The target is a HicB-like antitoxin domain-containing protein from Chloroflexota, possibly one domain of it: MGSVVAKRELVQRFEVVFEPDEDGGFHVYVPVLKGCHSWGATRAEARNQIREAIELWLETAREQGIPIPDRETVEVSSA

The starting binder is a nanobody, numbered sequentially along its chain: QVQLVESGGGVVQTGDSLMLSCTVSGHTSSILTMGWFRQTPRKQREFVAAIEKYDGDTIYGNSVKGRFTVSRDNAKNMVYLRMNSLKPEDTAVYFCAVGNGVFVGGAPVSTLAYWGQGTQVTVSS

Modelled complex:
């Protein structure tokens, strides 16, 4: 067994937003994935929970034929 | 632990309106989706309605669209079902259910982990 670790071919990145929740802990959500919210008592817990929510959202969207929103960054420059 | 208590069931006439309530207590900060299901004798449990905590998005089963309205009061940890234009086929035990569901394409996609004991609604012809 070599020391080479196979890289995952489909790694996707999504921006998430953390907000303090009024009832305690952190609300976290994925703006581009409508309906993808989670919560955790700590920031680290919330991060773990939203990862699982994203995975579920993507799996379900694929199964139902719902297109995943496309995103790109637009550069704005001074003339 | 989370506890759910439904109320508001009863016997009504065809065409009447009725409001069901569900009080959610215990460790509620992680509850993102609240909803309603119903069970009739001899049929599988049917999804009725659900509402999401942060966006307030609502989803309805096809048989109740336009007649039923789900709402929630986050401060009181309550979810409501207003049922208008009731028909005999709406007769069922109505269950409140809550959990960490996410919405995809306007539908809840995960299991709701906590369920109430149900409240009977009977609609007479």
């Amino acid at each position: 067994m070599g020391s080479v670790v196979a890289k995952r071919e489909l790694v996707q990145r999504f921006e998430v937003v953390f907000e303090p929740d009024e009832d305690g802990g952190f609300h976290v959500y994925v703006p581009v994935l409508k309906g993808c919210h989670s919560w955790g008592a700590t920031r680290a817990e919330a991060r773990n929970q939203i990862r699982e929510a994203i995975e579920l959202w993507l799996e379900t969207a694929r199964e139902q034929g719902i297109p995943i929103p496309d995103r790109e960054t637009v550069e704005v420059s001074s003339a | 632990q989370v506890q759910l208590v439904e109320s508001g069931g009863g016997v009504v006439q065809t065409g009447d309106s009725l409001m069901l309530s569900c009080t959610v207590s215990g460790h509620t900060s992680s509850i993102l989706t609240m909803g309603w299901f119903r069970q009739t004798p001899r049929k599988q449990r049917e999804f009725v309605a659900a509402i999401e905590k942060y966006d307030g998005d609502t989803i309805y089963g096809n048989s109740v669209k336009g007649r039923f309205t789900v709402s929630r009061d986050n401060a009181k940890n309550m979810v409501y079902l207003r049922m208008n234009s009731l028909k005999p086929e709406d007769t069922a035990v109505y269950f409140c259910a809550v959990g960490n569901g996410v919405f995809v394409g306007g539908a809840p996609v995960s299991t709701l982990a906590y369920w109430g004991q149900g409240t009977q609604v009977t609609v007479s012809s």

The site on the target spans strands bearing Asp21, His27, His37 and Trp39, loop residues such as Asp23, Lys34 and Gly35, and a helical face from Ala53 to Gln64. All structures and binding effects here come from calculation, not experiment. Mutations are in the binder, and each variant is compared with the parent, the best design so far. The starting design has no reliably predicted pose.

Q: What happens with S29D in CDR1, Y54N in CDR2 and G105L in CDR3?

A: The variant is inferior by the score. Neither it nor the parent docks convincingly, so contacts cannot explain why.

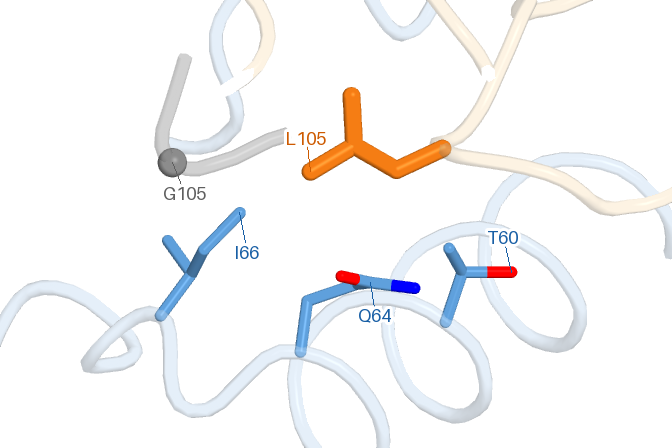
G105L near target Thr60, Gln64 and Ile66, with the old binder laid onto the new pose; old side chains are gray, new ones orange and target residues blue. The close-ups each come from a single predicted structure, whose polar contacts are dashed; only those that persist from model to model count as bonds in the text.

Q: How about S29L in CDR1, with F103Y and V104P in CDR3?

A: The score is about level. A larger side chain, an added hydroxyl and a stiffer backbone leave the pose unresolved, and the parent stays.

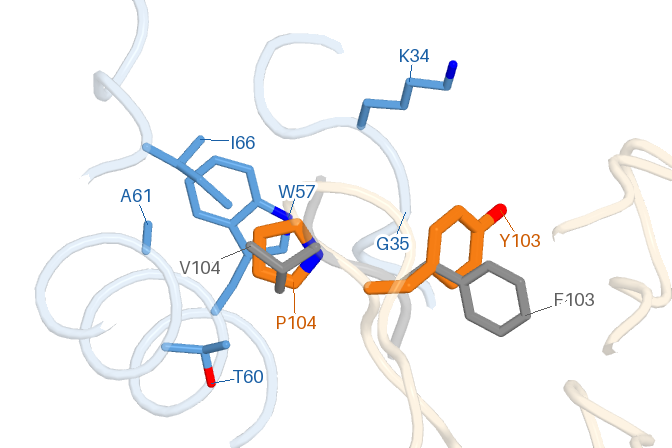
V104P and F103Y near target Gly35, Trp57 and Thr60.

Q: What does V104I do alone?

A: It roughly ties with the parent. The extra methylene brings no dependable pose and is not kept.

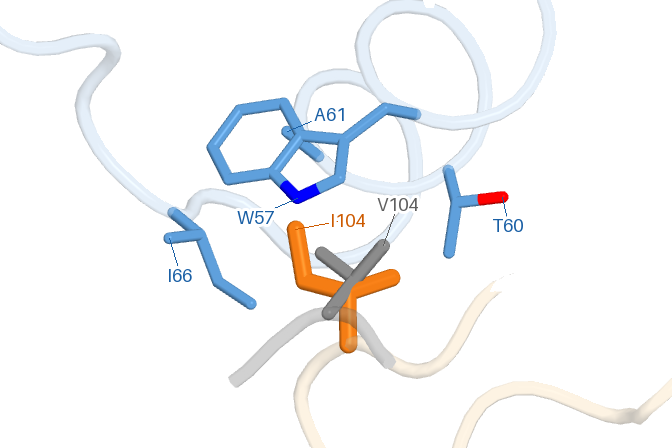
V104I near target Trp57, Thr60 and Ala61.

Q: And E52L, K53A and D57N, all in CDR2?

A: By the score, this set is inferior. Three charges disappear, but without a trustworthy pose we cannot say which matters.

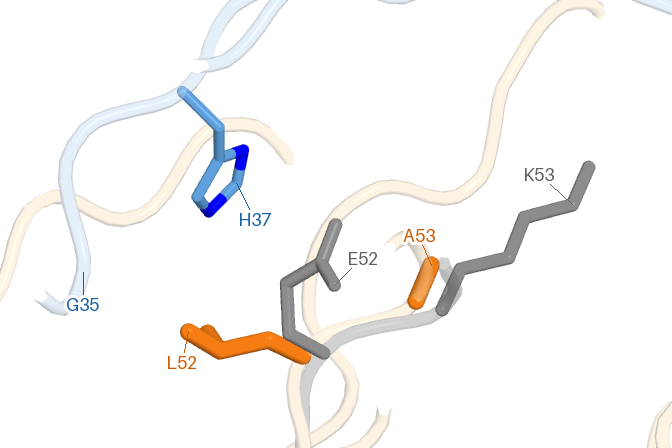
E52L and K53A near target Gly35 and His37, with the old binder laid onto the new pose.

Q: What comes of S29A in CDR1 with P108L in CDR3?

A: This variant is superior by the score and becomes the parent. A credible pose now appears, with the binder's Ala29 against target Asp23 and Trp39, while Leu108 has no stable contact. A methyl group may suit the indole ring, or losing proline may free CDR3; the two effects are not separated.

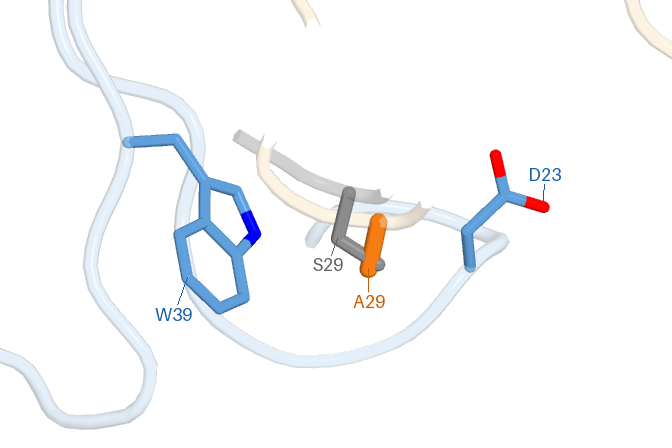
S29A near target Asp23 and Trp39.

Q: How does V104I fare on this parent?

A: It makes little difference to the score. Binder Val104 lies against Trp57, Thr60 and Ala61 on the target helix. Isoleucine keeps only the first two, and neighbouring Phe103 loses its backbone hydrogen bond to Trp57. Extra bulk seems to offer nothing, so valine stays.

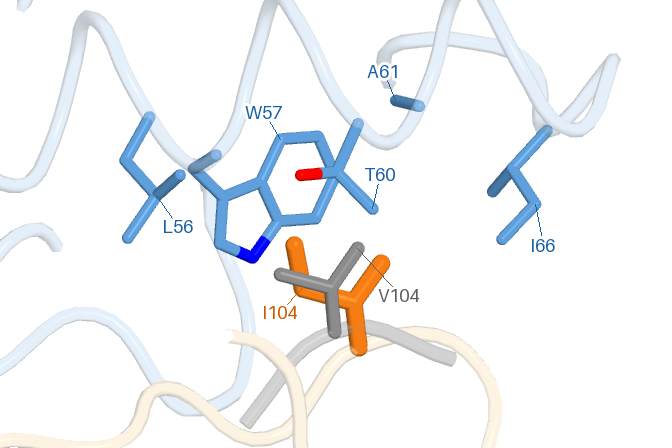
V104I near target Trp57, Thr60 and Ala61.

Q: What follows from K53H and D55Y in CDR2?

A: The result is inferior by the score, and the pose becomes uncertain. In the parent, Lys53 forms salt bridges with target Asp21 and Asp23, and Asp55 hydrogen-bonds to target His37. Histidine is shorter than lysine and mostly neutral, while tyrosine is much bulkier than aspartate, so either could be responsible.

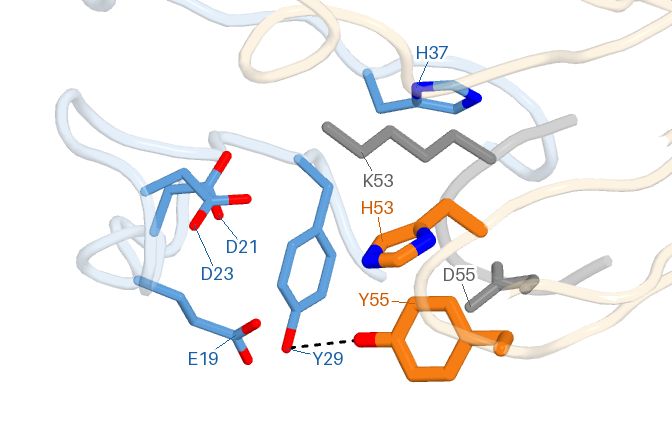
D55Y and K53H near target Asp21, Asp23 and His37.

Q: What about Y54E, in the same loop?

A: Glutamate is inferior by the score. The binder's Tyr54 hydrogen-bonds to target Asp21 and rests against His27 and His37; without it, no reliable pose remains. Removing the ring and bringing a negative charge near Asp21 probably both hurt.

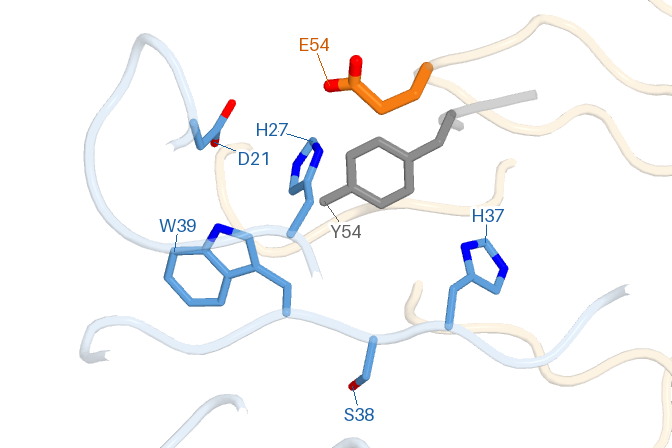
Y54E near target Asp21, His27 and His37.

Q: Where do L32P in CDR1 and V109L in CDR3 lead?

A: They give a variant that is inferior by the score, with no convincing pose. The parent's Leu32 covers target His37, Ser38 and Trp39, and its Val109 meets Leu56 and Thr60. Proline might distort CDR1, or leucine might crowd the helix.

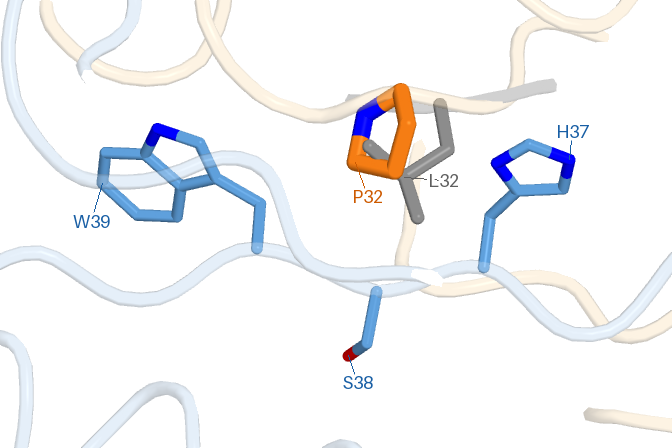
L32P near target His37, Ser38 and Trp39.

Q: What if CDR1 takes S30G and L32F?

A: The pair is superior by the score, and both carry forward. Phe32 covers the same target residues as leucine did, and its flat ring may fit better beside His37 and Trp39. Ser30 leaned on target Trp39, whereas Gly30 only grazes it and Asp21. Binder Asp55 loses its hydrogen bond to His37. Neither mutation can take sole credit.

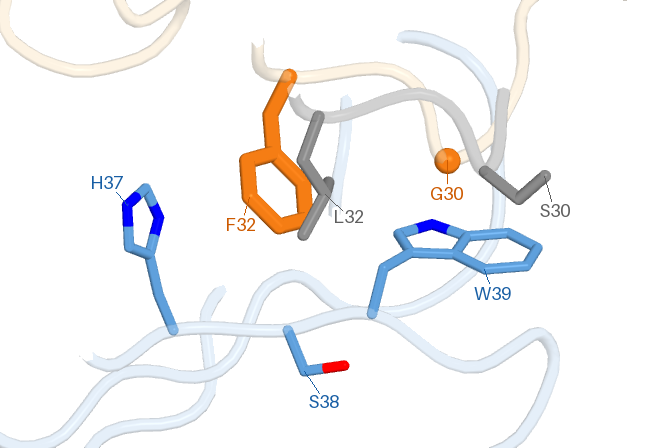
L32F and S30G near target His37, Ser38 and Trp39.

Q: What is the effect of G30Q?

A: Glutamine proves inferior by the score. It presses on target Trp39, which glycine merely brushed, so closer contact is no guarantee of improvement.

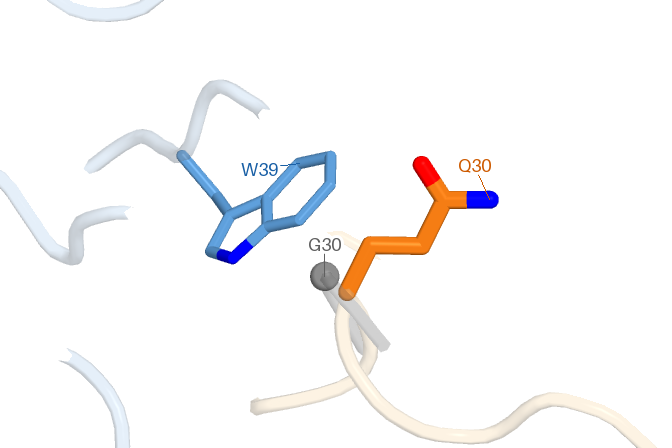
G30Q beside target Trp39.

Q: And G30A?

A: By the score, alanine is inferior too, although it contacts target Trp39 and binder Ala29 gains a backbone hydrogen bond to that residue. The contacts do not explain this. Perhaps the loop prefers a conformation that glycine adopts most easily.

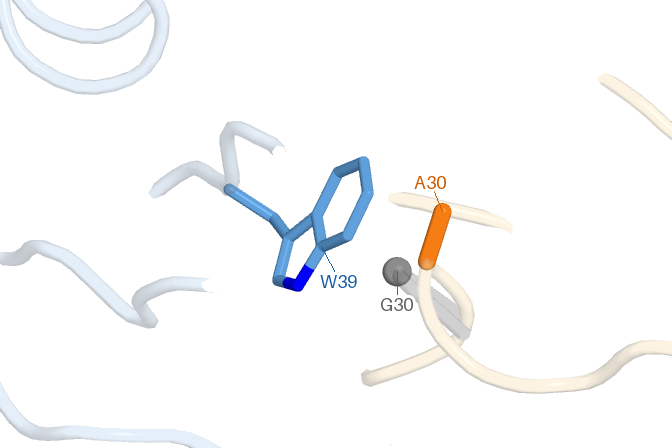
G30A beside target Trp39.

Q: How do D57S in CDR2 and V109T in CDR3 compare?

A: The score hardly moves, and the parent stays. Binder Asp57's salt bridge with target Lys34 is lost, and serine finds no lasting partner. Threonine, shaped like valine, still meets target Leu56 and Thr60, while Tyr54 gains contact with His37. The bridge may be dispensable, or the changes may offset each other.

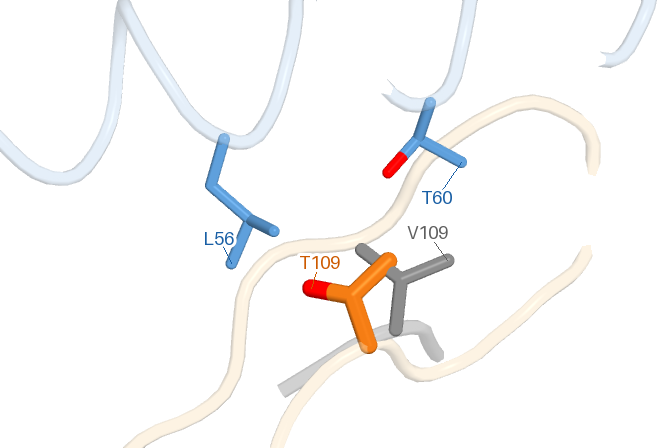
V109T near target Leu56 and Thr60.

Q: What does E52I do in CDR2?

A: Isoleucine is superior by the score and joins the parent. Glutamate scarcely reached target His37, whereas Ile52 sits against it. A nonpolar side chain probably covers the ring without the cost of partly burying a charge.

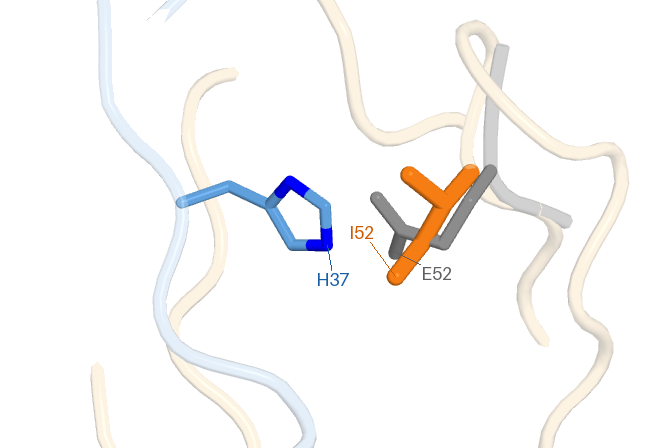
E52I beside target His37.

Q: How does G30A behave with Ile52 present?

A: Once more it is inferior by the score. Alanine turns a glancing contact with target Trp39 into a full one, but Ile52 loses its contact with His37. A side chain here may shift how the loops sit, so glycine stays.

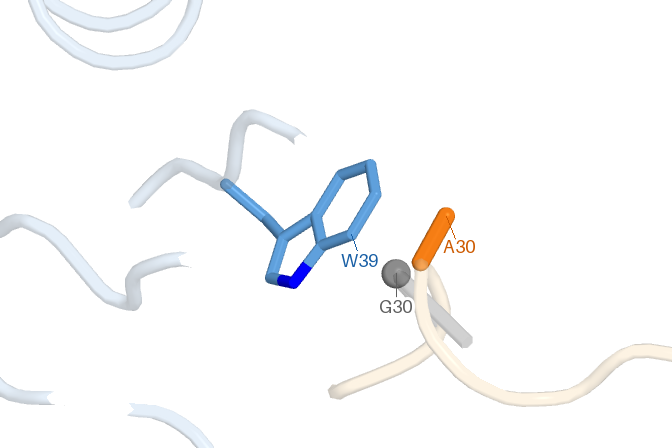
G30A beside target Trp39.

Q: What about G106P in CDR3?

A: The score rates proline superior, and it is kept. Glycine had no consistent contact, and Pro106 only skims target Ile66. Elsewhere, binder Ala29 gains contact with Trp39, Tyr54 with His37, and Asp55 recovers its hydrogen bond to His37, while Val102 loses target Ala53, Leu56 and Trp57. The benefit may come from stiffening the loop more than from proline's own contact.

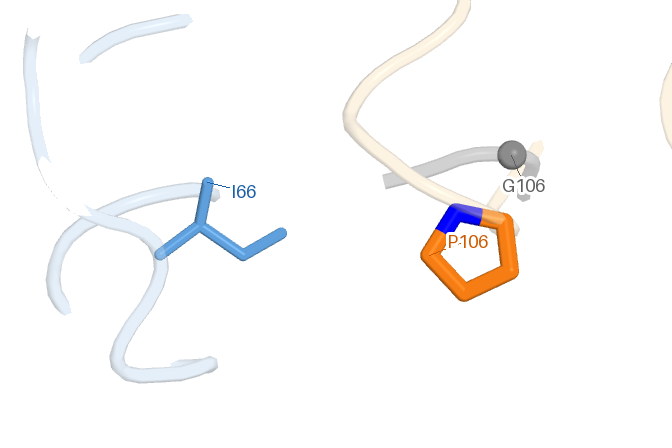
G106P beside target Ile66.

Q: What happens when CDR2 takes I52V and Y54R?

A: This variant is far inferior by the score. Val52 still meets target His37. Arg54 forms a salt bridge with target Glu19, giving up tyrosine's hydrogen bond to Asp21 and its packing against Asp21, His27 and His37. Binder Ala29 loses Trp39 and Asp55 its hydrogen bond, although Phe32 gains His27 and Val104 gains Ile66. Given Y54E, losing tyrosine is the likelier cause, but valine may contribute.

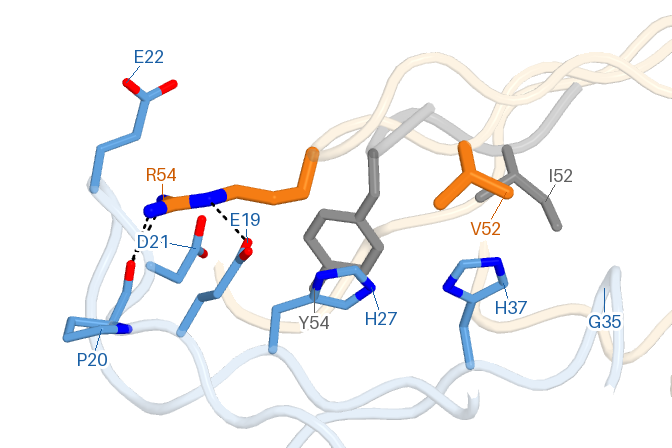
Y54R and I52V near target Glu19, Asp21, His27 and His37.

Q: What does A107I bring to CDR3?

A: The score is essentially unchanged. Isoleucine reaches target Gln64, where alanine had no persistent contact, but this touch at the edge of the site seems worth little. It is not kept.

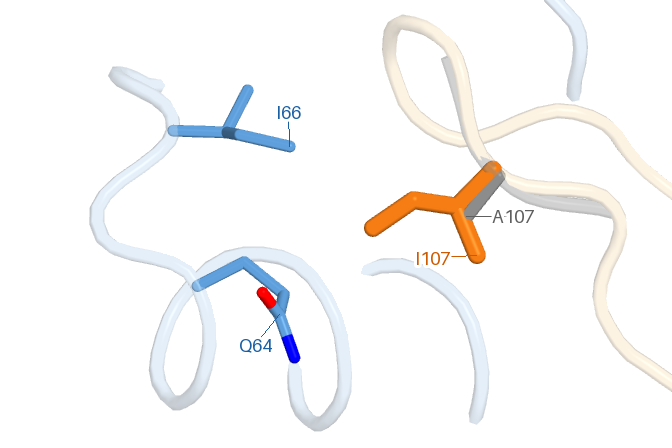
A107I near target Gln64 and Ile66.

Q: And A107I combined with T33I in CDR1 and S110A in CDR3?

A: The combination is superior by the score, and all three are kept. Ile107 again meets target Gln64. Position 33 has no regular target contact before or after, and Ala110 loses serine's faint touch on Leu56. Binder Val102 regains target Ala53 and Leu56, and Asp55 now also packs against His37. Since A107I alone changed little, the gain probably needs one or both of the others, perhaps through loop shape.

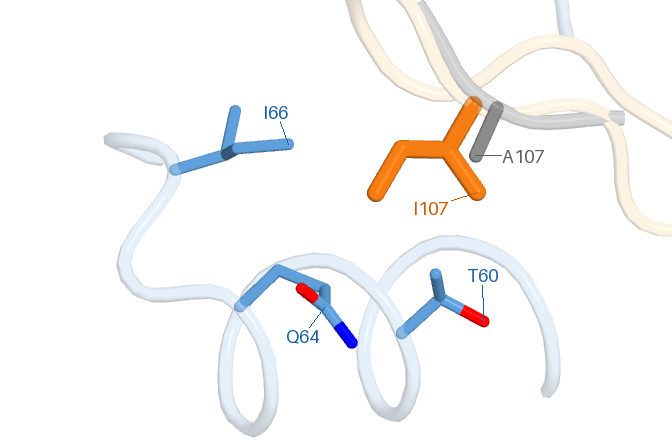
A107I near target Thr60, Gln64 and Ile66.

That variant is the best overall, far superior to the start by the score and with a confidently predicted interface. It carries S29A, S30G, L32F, T33I, E52I, G106P, A107I, P108L and S110A: QVQLVESGGGVVQTGDSLMLSCTVSGHTAGIFIMGWFRQTPRKQREFVAAIIKYDGDTIYGNSVKGRFTVSRDNAKNMVYLRMNSLKPEDTAVYFCAVGNGVFVGPILVATLAYWGQGTQVTVSS

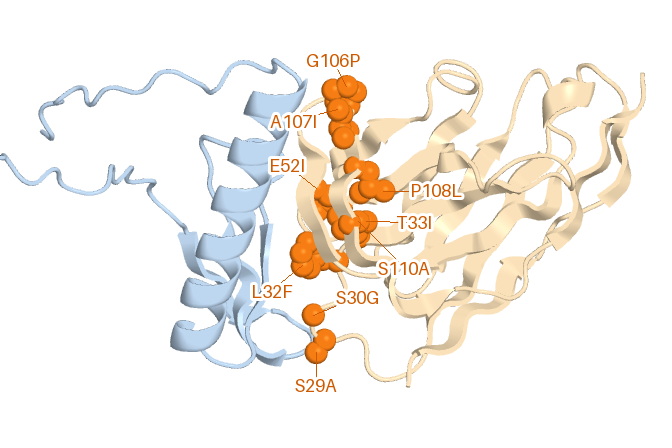
The final complex, with the target pale blue, the binder pale orange and side chains that differ from the start as orange spheres.

What does this target want from a binder? Over its strands, the predictions favor nonpolar cover: Ala29 on target Trp39, Phe32 across His37 to Trp39, and Ile52 on Gly35 and His37, with glycine at binder position 30. They favor a CDR2 with Lys53 pairing with target Asp21 and Asp23, and Tyr54 supplying both a ring and a hydrogen bond to Asp21. Binder Asp55 bonds to His37, while Asp57's bridge to Lys34 appears less important.

Along the target helix, the predictions favor compact side chains, with binder Val102 on Ala53 and Leu56, Val104 on Trp57, Thr60 and Ala61, and Val109 on Leu56 and Thr60. Phe103 anchors CDR3 through backbone hydrogen bonds to target Gly35 and Trp57, and proline suits position 106.

The predictions argue against alanine or glutamine at 30 and a charged replacement for Tyr54. They also disfavor K53H with D55Y and L32P with V109L, though only as pairs. An added contact, even a salt bridge, need not improve predicted binding.